Biochemist: How does an antibody grip a site where cysteine-rich loops and greasy methionines lie beside acidic glutamates? That is the problem posed by this 2Fe-2S ferredoxin-type domain-containing protein from Gammaproteobacteria.

The target sequence is: MITITFIDHGNHATDVEAEVGTSLMQAAANNAIDGIVAECGGCCSCATCRCYLDEEWVSKVAPAEGMEKAMLECEEDERPHARLSCQVTLTENMNGMTVYLPENQY

The starting antibody Fv is: VH: EVKLEESGGGLVQPGGSMKLSCAASGFNIDGMDMDWVRQSPEKGLEWVAEIGPEVNNFATNYAESVKGRFTISRDDSRSVVYLQMNNLKPEDTGIYYCTGMGGEYWGQGTTLTVSS VL: DIVLTQSPASLAVSLGQRATISCRASESLIKRSVSALNWFQQKAGQPPKFLIYAGTRLMSGVPARFSGSGSGTDFSLIIHPVEEDDTAVYFCQQWYKLPITFGGGTKLEIK

In silico complex, binder last:
């Protein structure tokens, strides 16, 4: 078990406990974290699990590549350290990681 | 190790039904769109269906040629994607592949033959 | 539906030479700064293998002798130098909008 801190768009922090080997998206879903929005237009251009890693933690996470990277670049969002949370597998060295949630998708 | 493995193909008569399964291992499919793509000598590669994740209310999309006859579904707790195929036609014959992440992940395929 | 037209349907190339495979889309595939076109390699008896994403970007583990070029509607897959292991059928695929569509394929043979 590790602890992940989600920070919503209003700067409210929520700490969750998550099992190593699960995805960051699953950790958020299991703890009813509201900032992961379910709107997707199909064609693999989905923003439903978009999140942003705190700069201090980027080196602890394998970088986005392949289709994840392409999908992230298709959006109108140029904020740094963006990831699809379903693509981040939790490891022990991520204990205490801070993750920022996107602003309103509407 | 990432792996997709399809099963359930075989020989079926026109008008019949078949259900395909795609088992995922070595990665989490919970946040991914998952797709079925088929291949035949006559038509090449042809996208069949897509199902979104739970956060997208399992939104589905179908190729026009299969709408009303095929149903894609998923069970994320078991990491499995299904394709229920009804009222099968000879033109549905082909190798059916399960794919994830826009084709970054492909299974080995399962063969469906629709013939009298 | 977006039609992807590949040319040639087949080609034979000598070892060490350049192979160029064309893919033309019936409409522009640009989403923001990304061309929504991928390239796949399929060897006999195997599923397709992902080579190039977003028109020009090489998948991890794919040899550098593969490259993609083009944007919008006109795309090319380039293999240089061609090796024996490159005998396969090559497909382009668009993910700009549903339905997802594929090119008809180009068979590459090493002569």
């Amino acid at each position: 078990m590790i602890t992940i801190t989600f920070i919503d768009h209003g700067n409210h922090a929520t700490d969750v406990e998550a099992e190593v080997g699960t995805s960051l998206m699953q950790a958020a879903a299991n703890n009813a974290i509201d900032g992961i929005v379910a709107e997707c237009g199909g064609c693999c251009s989905c923003a439903t699990c978009r999140c942003y890693l705190d700069e201090e933690w980027v080196s602890k996470v394998a970088p986005a590549e392949g289709m994840e990277k392409a999908m992230l670049e298709c959006e109108e969002d140029e904020r740094p350290h963006a990831r699809l949370s379903c693509q981040v597998t939790l490891t022990e060295n991520m204990n205490g990681m801070t993750v920022y949630l996107p602003e309103n998708q509407y | 190790e990432v792996k997709l493995e399809e099963s359930g193909g075989g020989l079926v008569q026109p008008g019949g039904s078949m259900k395909l399964s795609c088992a995922a291992s070595g990665f989490n499919i919970d946040g991914m769109d998952m797709d079925w793509v088929r291949q035949s000598p006559e038509k090449g590669l042809e996208w069949v269906a897509e199902i979104g994740p739970e956060v997208n209310n399992f939104a589905t999309n179908y190729a026009e040629s299969v709408k009303g006859r095929f149903t894609i579904s998923r069970d994320d707790s078991r990491s499995v994607v299904y394709l229920q195929m009804n009222n099968l036609k000879p033109e549905d014959t082909g190798i059916y592949y399960c794919t994830g992440m826009g084709g970054e992940y492909w299974g080995q395929g399962t063969t469906l033959t629709v013939s009298s | 539906d977006i039609v992807l037209t590949q040319s040639p349907a087949s080609l034979a190339v000598s070892l060490g030479q350049r192979a160029t495979i064309s893919c033309r889309a019936s409409e522009s595939l640009i989403k923001r700064s990304v061309s929504a076109l991928n390239w796949f390699q399929q060897k006999a008896g195997q599923p397709p293998k992902f080579l190039i994403y977003a028109g020009t970007r090489l998948m991890s583990g794919v040899p550098a002798r593969f490259s993609g070029s083009g944007s919008g509607t006109d795309f090319s897959l380039i293999i240089h130098p061609v090796e024996e292991d490159d005998t396969a059928v090559y497909f382009c695929q668009q993910w700009y909008k549903l339905p997802i569509t594929f090119g008809g394929g180009t068979k590459l043979e090493i002569k």

Structural biologist: Every structure and outcome here is computed, with no experimental check. Numbering runs sequentially along each chain, and binder residues are marked heavy or light.

Biochemist: Is there any binding benefit from heavy G31L with light R57K and Y96F? Heavy G31 grazes target M25, C49 and C86, light R57 forms a salt bridge with target E73, and light Y96 brushes target C43.

Structural biologist: None. The combination is a large predicted liability, so the start remains the working design. No reliable pose emerges. Leucine may not fit where glycine sits in CDR-H1, but three swaps share the blame.

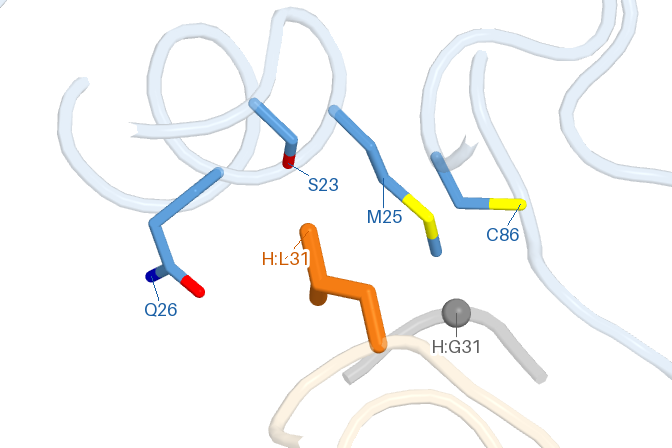
Heavy G31L near target M25, Q26 and C86, with the old side chain gray, the new one orange and target residues blue. These views use one predicted model apiece and draw its polar contacts as dashes; the text follows the consensus of the predictions, so the two can differ.

Biochemist: Predict the effect of heavy N56Y and Y105Q on complex formation.

Structural biologist: Heavy N56, in CDR-H2, rests against target A38 and C40 and hydrogen-bonds to the latter's backbone, while heavy Y105 skims target Q87. Complex formation is predicted to be disfavoured, and the mutant is dropped. Its placement is uncertain, though tyrosine could be too bulky beside that loop.

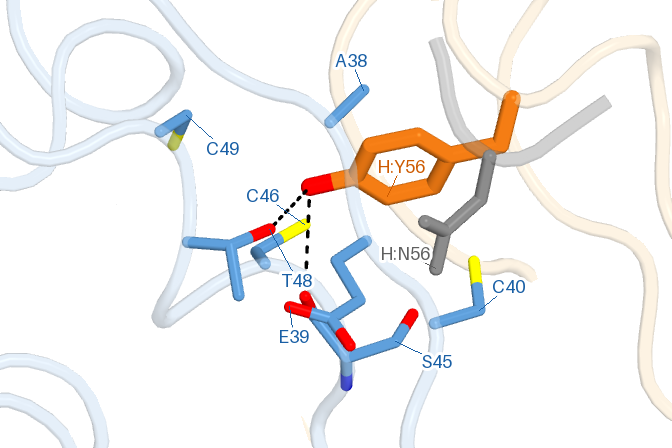
Heavy N56Y beside target A38, C40 and T48.

Biochemist: What would you expect from heavy D33Y and E50H? Both just reach the cysteine-rich loop, the aspartate at target C40, C44 and C46, the glutamate at target G42 and C43.

Structural biologist: Expect roughly unchanged binding. The tyrosine settles against target C40 and T48, while the histidine finds no consistent partner. A gain may offset a loss, and neither swap is kept.

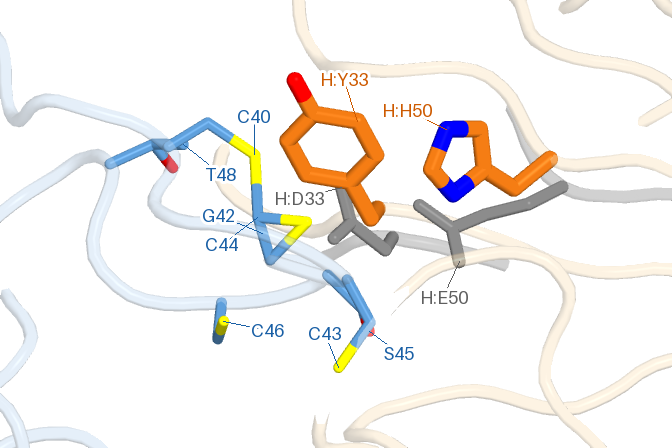
Heavy D33Y and E50H with target C40, G42, C43 and T48.

Biochemist: Do light R57Y and M59L favour binding or disfavour it? In CDR-L2, the arginine pairs with target E73 and the methionine lies against target G66.

Structural biologist: Neither, the prediction suggests, so the working design stands. The binder shifts, with tyrosine against target E73 and C74 and leucine against target G66 and M67. Other contacts with target M67 appear, but light K31 and R32 leave target C74, perhaps an even trade.

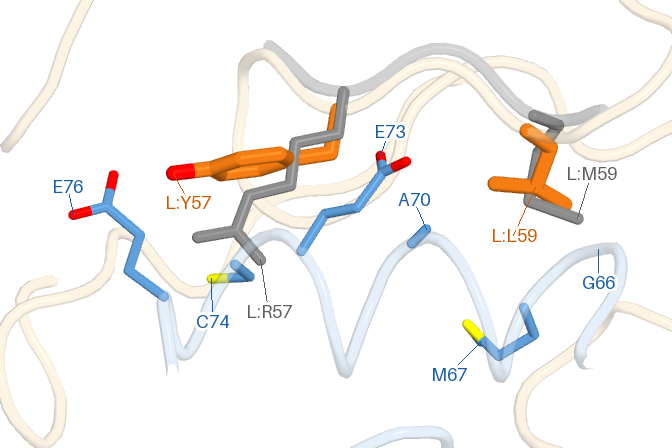
Light R57Y and M59L near target G66, M67, E73 and C74, with the old binder laid onto the new pose.

Biochemist: Is binding preserved with heavy G31M and light S60P? The glycine is the one near target M25, C49 and C86, and the serine only grazes target E65.

Structural biologist: No, predicted binding is sharply reduced, and both swaps are discarded. There is no trustworthy pose to inspect. Crowding at heavy 31 is again plausible, although proline could also distort CDR-L2.

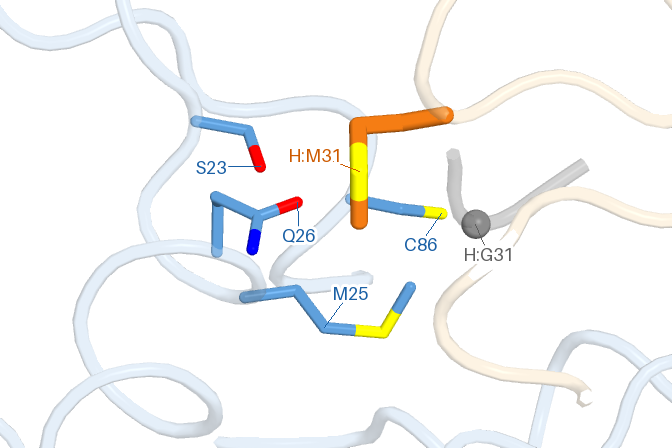
Heavy G31M with target M25, Q26 and C86.

Biochemist: Should heavy G31I with light N38D keep, gain or lose binding? That replaces the same glycine and an asparagine in faint contact with target M67.

Structural biologist: It is predicted to lose a great deal, and is set aside without a dependable pose. Three bulky replacements for heavy G31 now accompany large losses. Each has companion swaps, but the pattern suggests that this spot has little room.

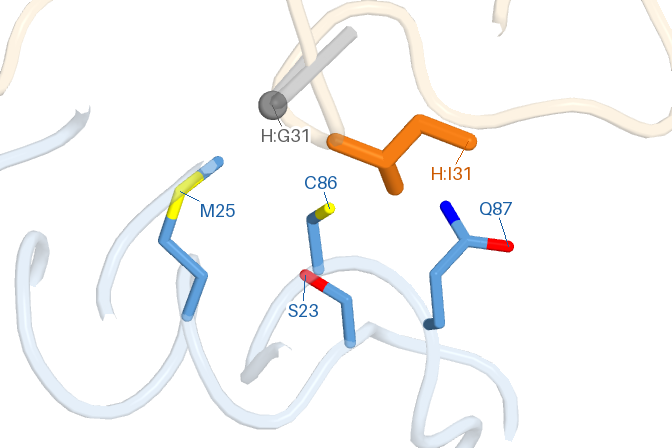
Heavy G31I with target M25, C86 and Q87.

Biochemist: Any benefit from heavy N56R and light V34P? The asparagine bonds to the backbone of target C40, and the valine, in CDR-L1, leans on target E73 and C74.

Structural biologist: None, the pair is a predicted liability and goes no further. The contacts are unresolved. Arginine, like tyrosine, may be too large at heavy 56, or proline may bend the light loop unfavourably.

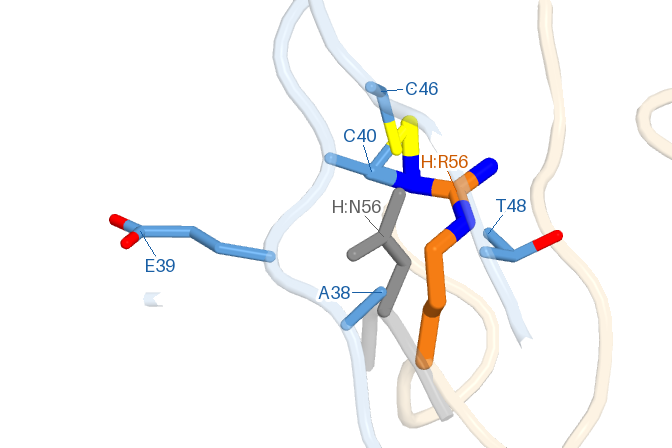
Heavy N56R near target A38, E39 and C40.

Biochemist: How would light V34E and Y96F affect complex formation? These replace that same valine and the CDR-L3 tyrosine that brushes target C43.

Structural biologist: It is predicted to be strongly disfavoured, so neither stays. No convincing arrangement emerges, but a new carboxylate near target E73 could be repelled. Light Y96F has now appeared in two poor mutants, so it is also suspect.

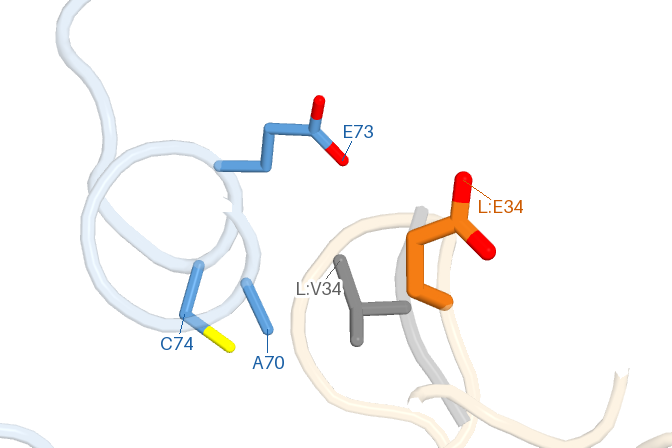
Light V34E near target A70, E73 and C74, with the mutant laid onto the earlier design's pose.

Biochemist: What should I expect from heavy D30L with light V34N?

Structural biologist: Heavy D30 scarcely reaches target M25 and Q26, while light V34 sits on target E73 and C74. Expect about the same binding, so the working design is unchanged. Leucine makes fuller contact with target M25 and Q26, and asparagine hydrogen-bonds to target E73. Among other adjustments, light Y53 leaves target A70 and light L98 leaves target C43, possibly cancelling the gains.

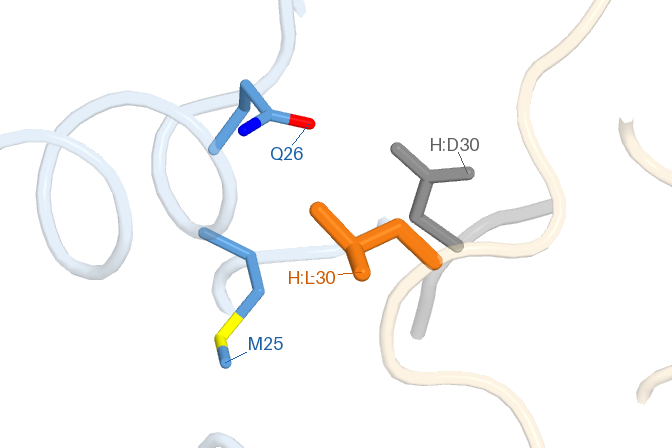
Heavy D30L beside target M25 and Q26.

Biochemist: Does heavy M32T with light K31W and R57D favour binding or disfavour it? The methionine skims target Q87, the lysine lies on target C74, and the arginine pairs with target E73.

Structural biologist: Seemingly neither, as modelled, and none is adopted. Threonine still skims target Q87, tryptophan has no stable contact, and aspartate puts its negative charge near target E73. The pose moves, and light W95 loses target M67 and A70. The contacts don't explain why this costs so little, but the salt bridge looks dispensable.

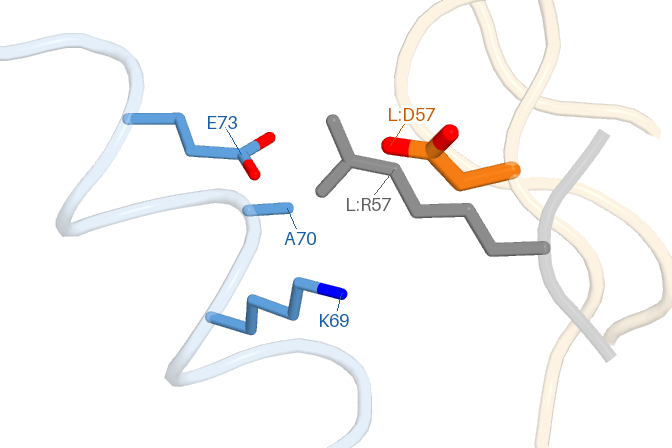
Light R57D with target K69, A70 and E73.

Biochemist: Does binding survive light Y53D and Y96I? Light Y53, a framework residue, covers target G66 and A70, and light Y96 just meets target C43.

Structural biologist: It is predicted to fall steeply, and the mutant is rejected. With no reliable pose, I can only infer that a small charged group poorly replaces a ring over this uncharged patch. Losing light Y96 may matter too.

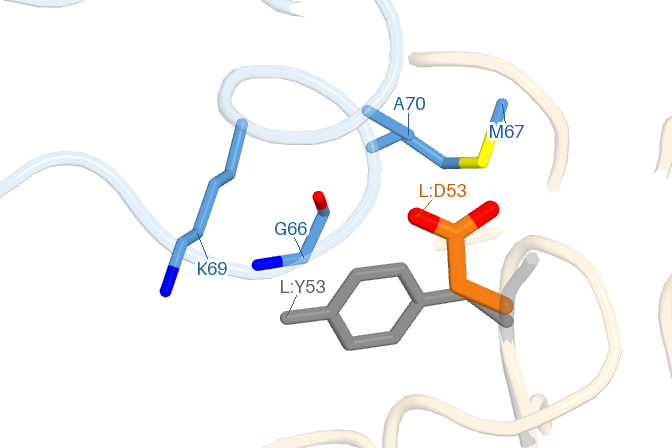
Light Y53D near target G66, M67 and A70, with the mutant laid onto the earlier design's pose.

Biochemist: Is heavy D30L with light R32F expected to keep, gain or lose binding? The aspartate grazes target M25 and Q26. The arginine lies along target C74 and E76, forming a salt bridge with the latter.

Structural biologist: A gain is predicted, and this becomes the working design. Leucine again nestles against target M25 and Q26, phenylalanine spreads across target C74, E75 and E76, and light S33 gains a hydrogen bond to the backbone of target E73. Broader packing may outweigh the lost ion pair. Heavy D30L brings no net gain alongside light V34N, which hints that the ring matters, but neither swap is tested alone.

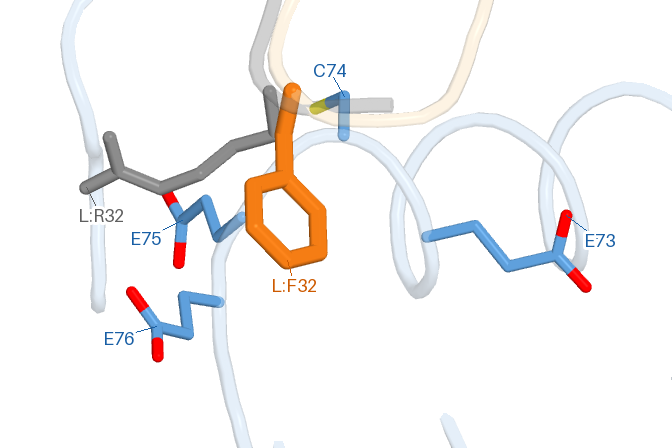
Light R32F with target E73, C74, E75 and E76.

Biochemist: On that background, is there any benefit from heavy D33N and V55R?

Structural biologist: Heavy D33 now contacts target S45 and C46, hydrogen-bonding to the latter's backbone, and heavy V55 touches target V37. The pair is a severe predicted liability and is left behind. No pose is convincing. Asparagine might weaken the backbone interaction, or arginine might be too long and polar for the valine's place.

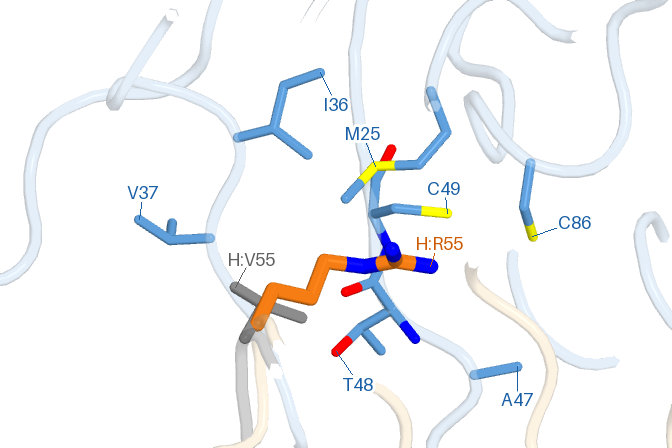
Heavy V55R near target M25, V37 and T48, with the mutant laid onto the earlier design's pose.

Biochemist: Predict complex formation with light K31R, F32D and S33I. The lysine touches target C74, the ring spans target C74 to E76, and the serine bonds to the backbone of target E73.

Structural biologist: It is predicted to be essentially unaffected, so the working design stays. Arginine reaches target G42, C43 and C74, bonding to the glycine's backbone, and isoleucine rests on target E73. Those contacts may compensate for placing aspartate against the similarly charged target E76.

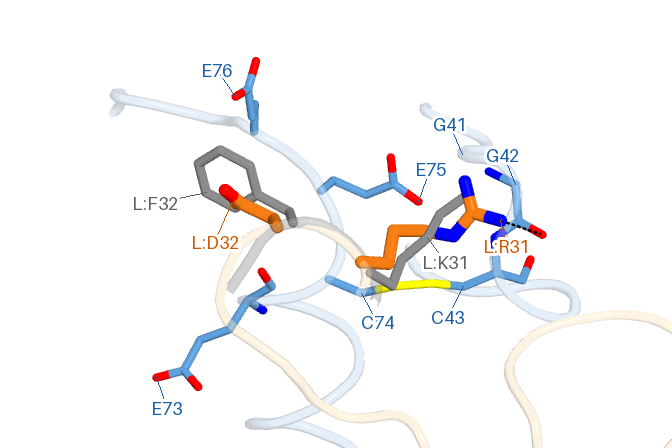
Light K31R and F32D with target G42, C43, C74 and E76.

Biochemist: What would you expect from light V34I and M59Y? The valine contacts target E73 and C74, and the methionine target G66.

Structural biologist: Expect stronger binding, probably, and both swaps join the working design. Isoleucine holds only target C74, tyrosine stays on target G66, and heavy E104 gains packing against target M67. The new shapes may fit more snugly, though the contacts say little about which swap helps.

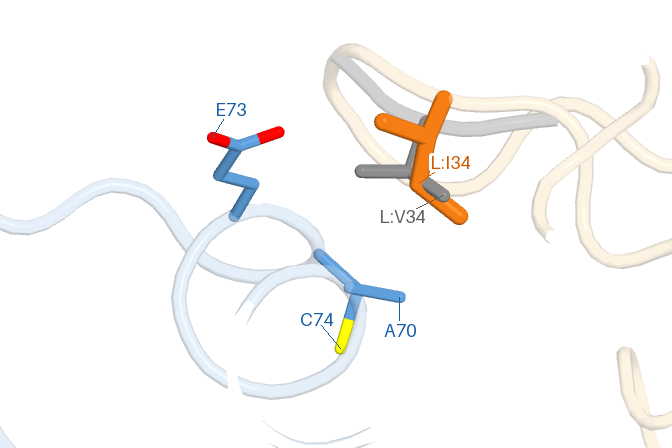
Light V34I beside target A70, E73 and C74.

Biochemist: Do heavy N56A and Y105T with light R57D favour binding or disfavour it? The asparagine now only brushes target A38, C40 and T48, the tyrosine skims target Q87, and the arginine still pairs with target E73.

Structural biologist: They favour it in the prediction, and all three are carried forward. Alanine grazes target A38 and T48, threonine has no lasting contact, and light I34 picks up target E73. Aspartate sits near that same glutamate, so the contacts don't readily explain the gain. A small residue may suit heavy 56, consistent with the tyrosine and arginine mutants, but its effect isn't isolated.

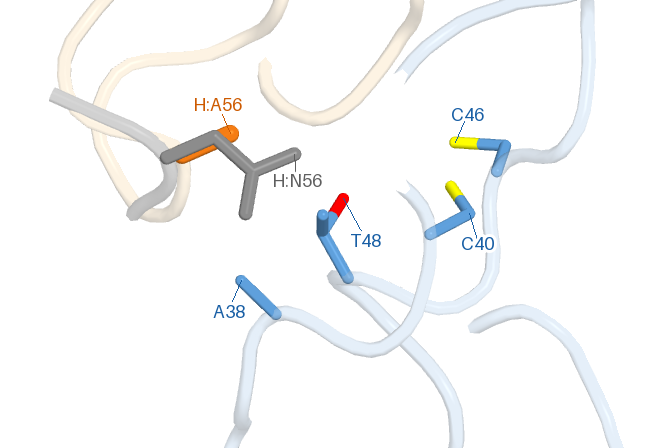
Heavy N56A near target A38, C40 and T48.

Biochemist: Is binding preserved with heavy L30A and G31P? The leucine presses on target M25 and Q26, and the glycine lightly meets target M25, T48, C49 and C86.

Structural biologist: No, modelled binding drops greatly, and the working design stands. Proline contacts target M25 and C86, but alanine has no steady partner. Heavy M32 leaves target C86, heavy V55 leaves target T48, and heavy E50 loses its bond to the backbone of target C43. Proline may wedge the surfaces apart while alanine gives up useful packing.

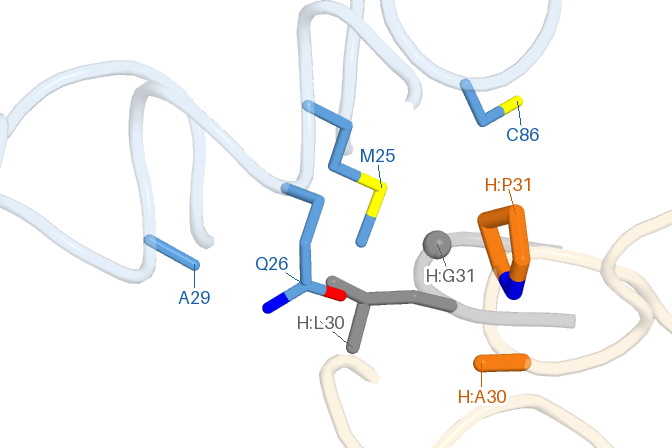
Heavy G31P and L30A with target M25, Q26, A29 and C86.

Biochemist: Which design comes out best overall?

Structural biologist: The one carrying heavy D30L, N56A and Y105T with light R32F, V34I, R57D and M59Y. It is predicted to be far better than the start, with moderate confidence in its interface.

Its sequence is: VH: EVKLEESGGGLVQPGGSMKLSCAASGFNILGMDMDWVRQSPEKGLEWVAEIGPEVANFATNYAESVKGRFTISRDDSRSVVYLQMNNLKPEDTGIYYCTGMGGETWGQGTTLTVSS VL: DIVLTQSPASLAVSLGQRATISCRASESLIKFSISALNWFQQKAGQPPKFLIYAGTDLYSGVPARFSGSGSGTDFSLIIHPVEEDDTAVYFCQQWYKLPITFGGGTKLEIK

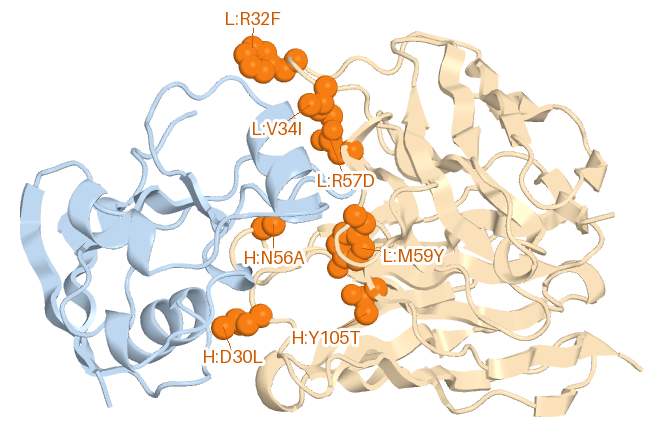
The whole final complex, with the target pale blue, the binder pale orange and side chains that differ from the start as orange spheres.

Biochemist: So what does this target want from a binder?

Structural biologist: The predictions favour hydrophobic and aromatic packing, supported by hydrogen bonds to the target backbone. Heavy M101, light F50 and light W95 surround target M67, whose backbone bonds to heavy E104. These go unswapped, so their importance is inferred from contacts. Light Y53 and Y59 cover target G66, and heavy E50 bonds to the backbone of target C43 and C44.

Around that core, the favoured combination has leucine at heavy 30 against target M25 and Q26, with a ring at light 32 and a branched hydrophobe at light 34 around target C74. Salt bridges to target E73 and E76 appear optional.

Because the swaps come in groups, the cautions are tentative. The predictions favour keeping glycine at heavy 31, something small at heavy 56 and tyrosine at light 96. They argue against acids at light 34 or 53, and against pairing heavy D33N with V55R.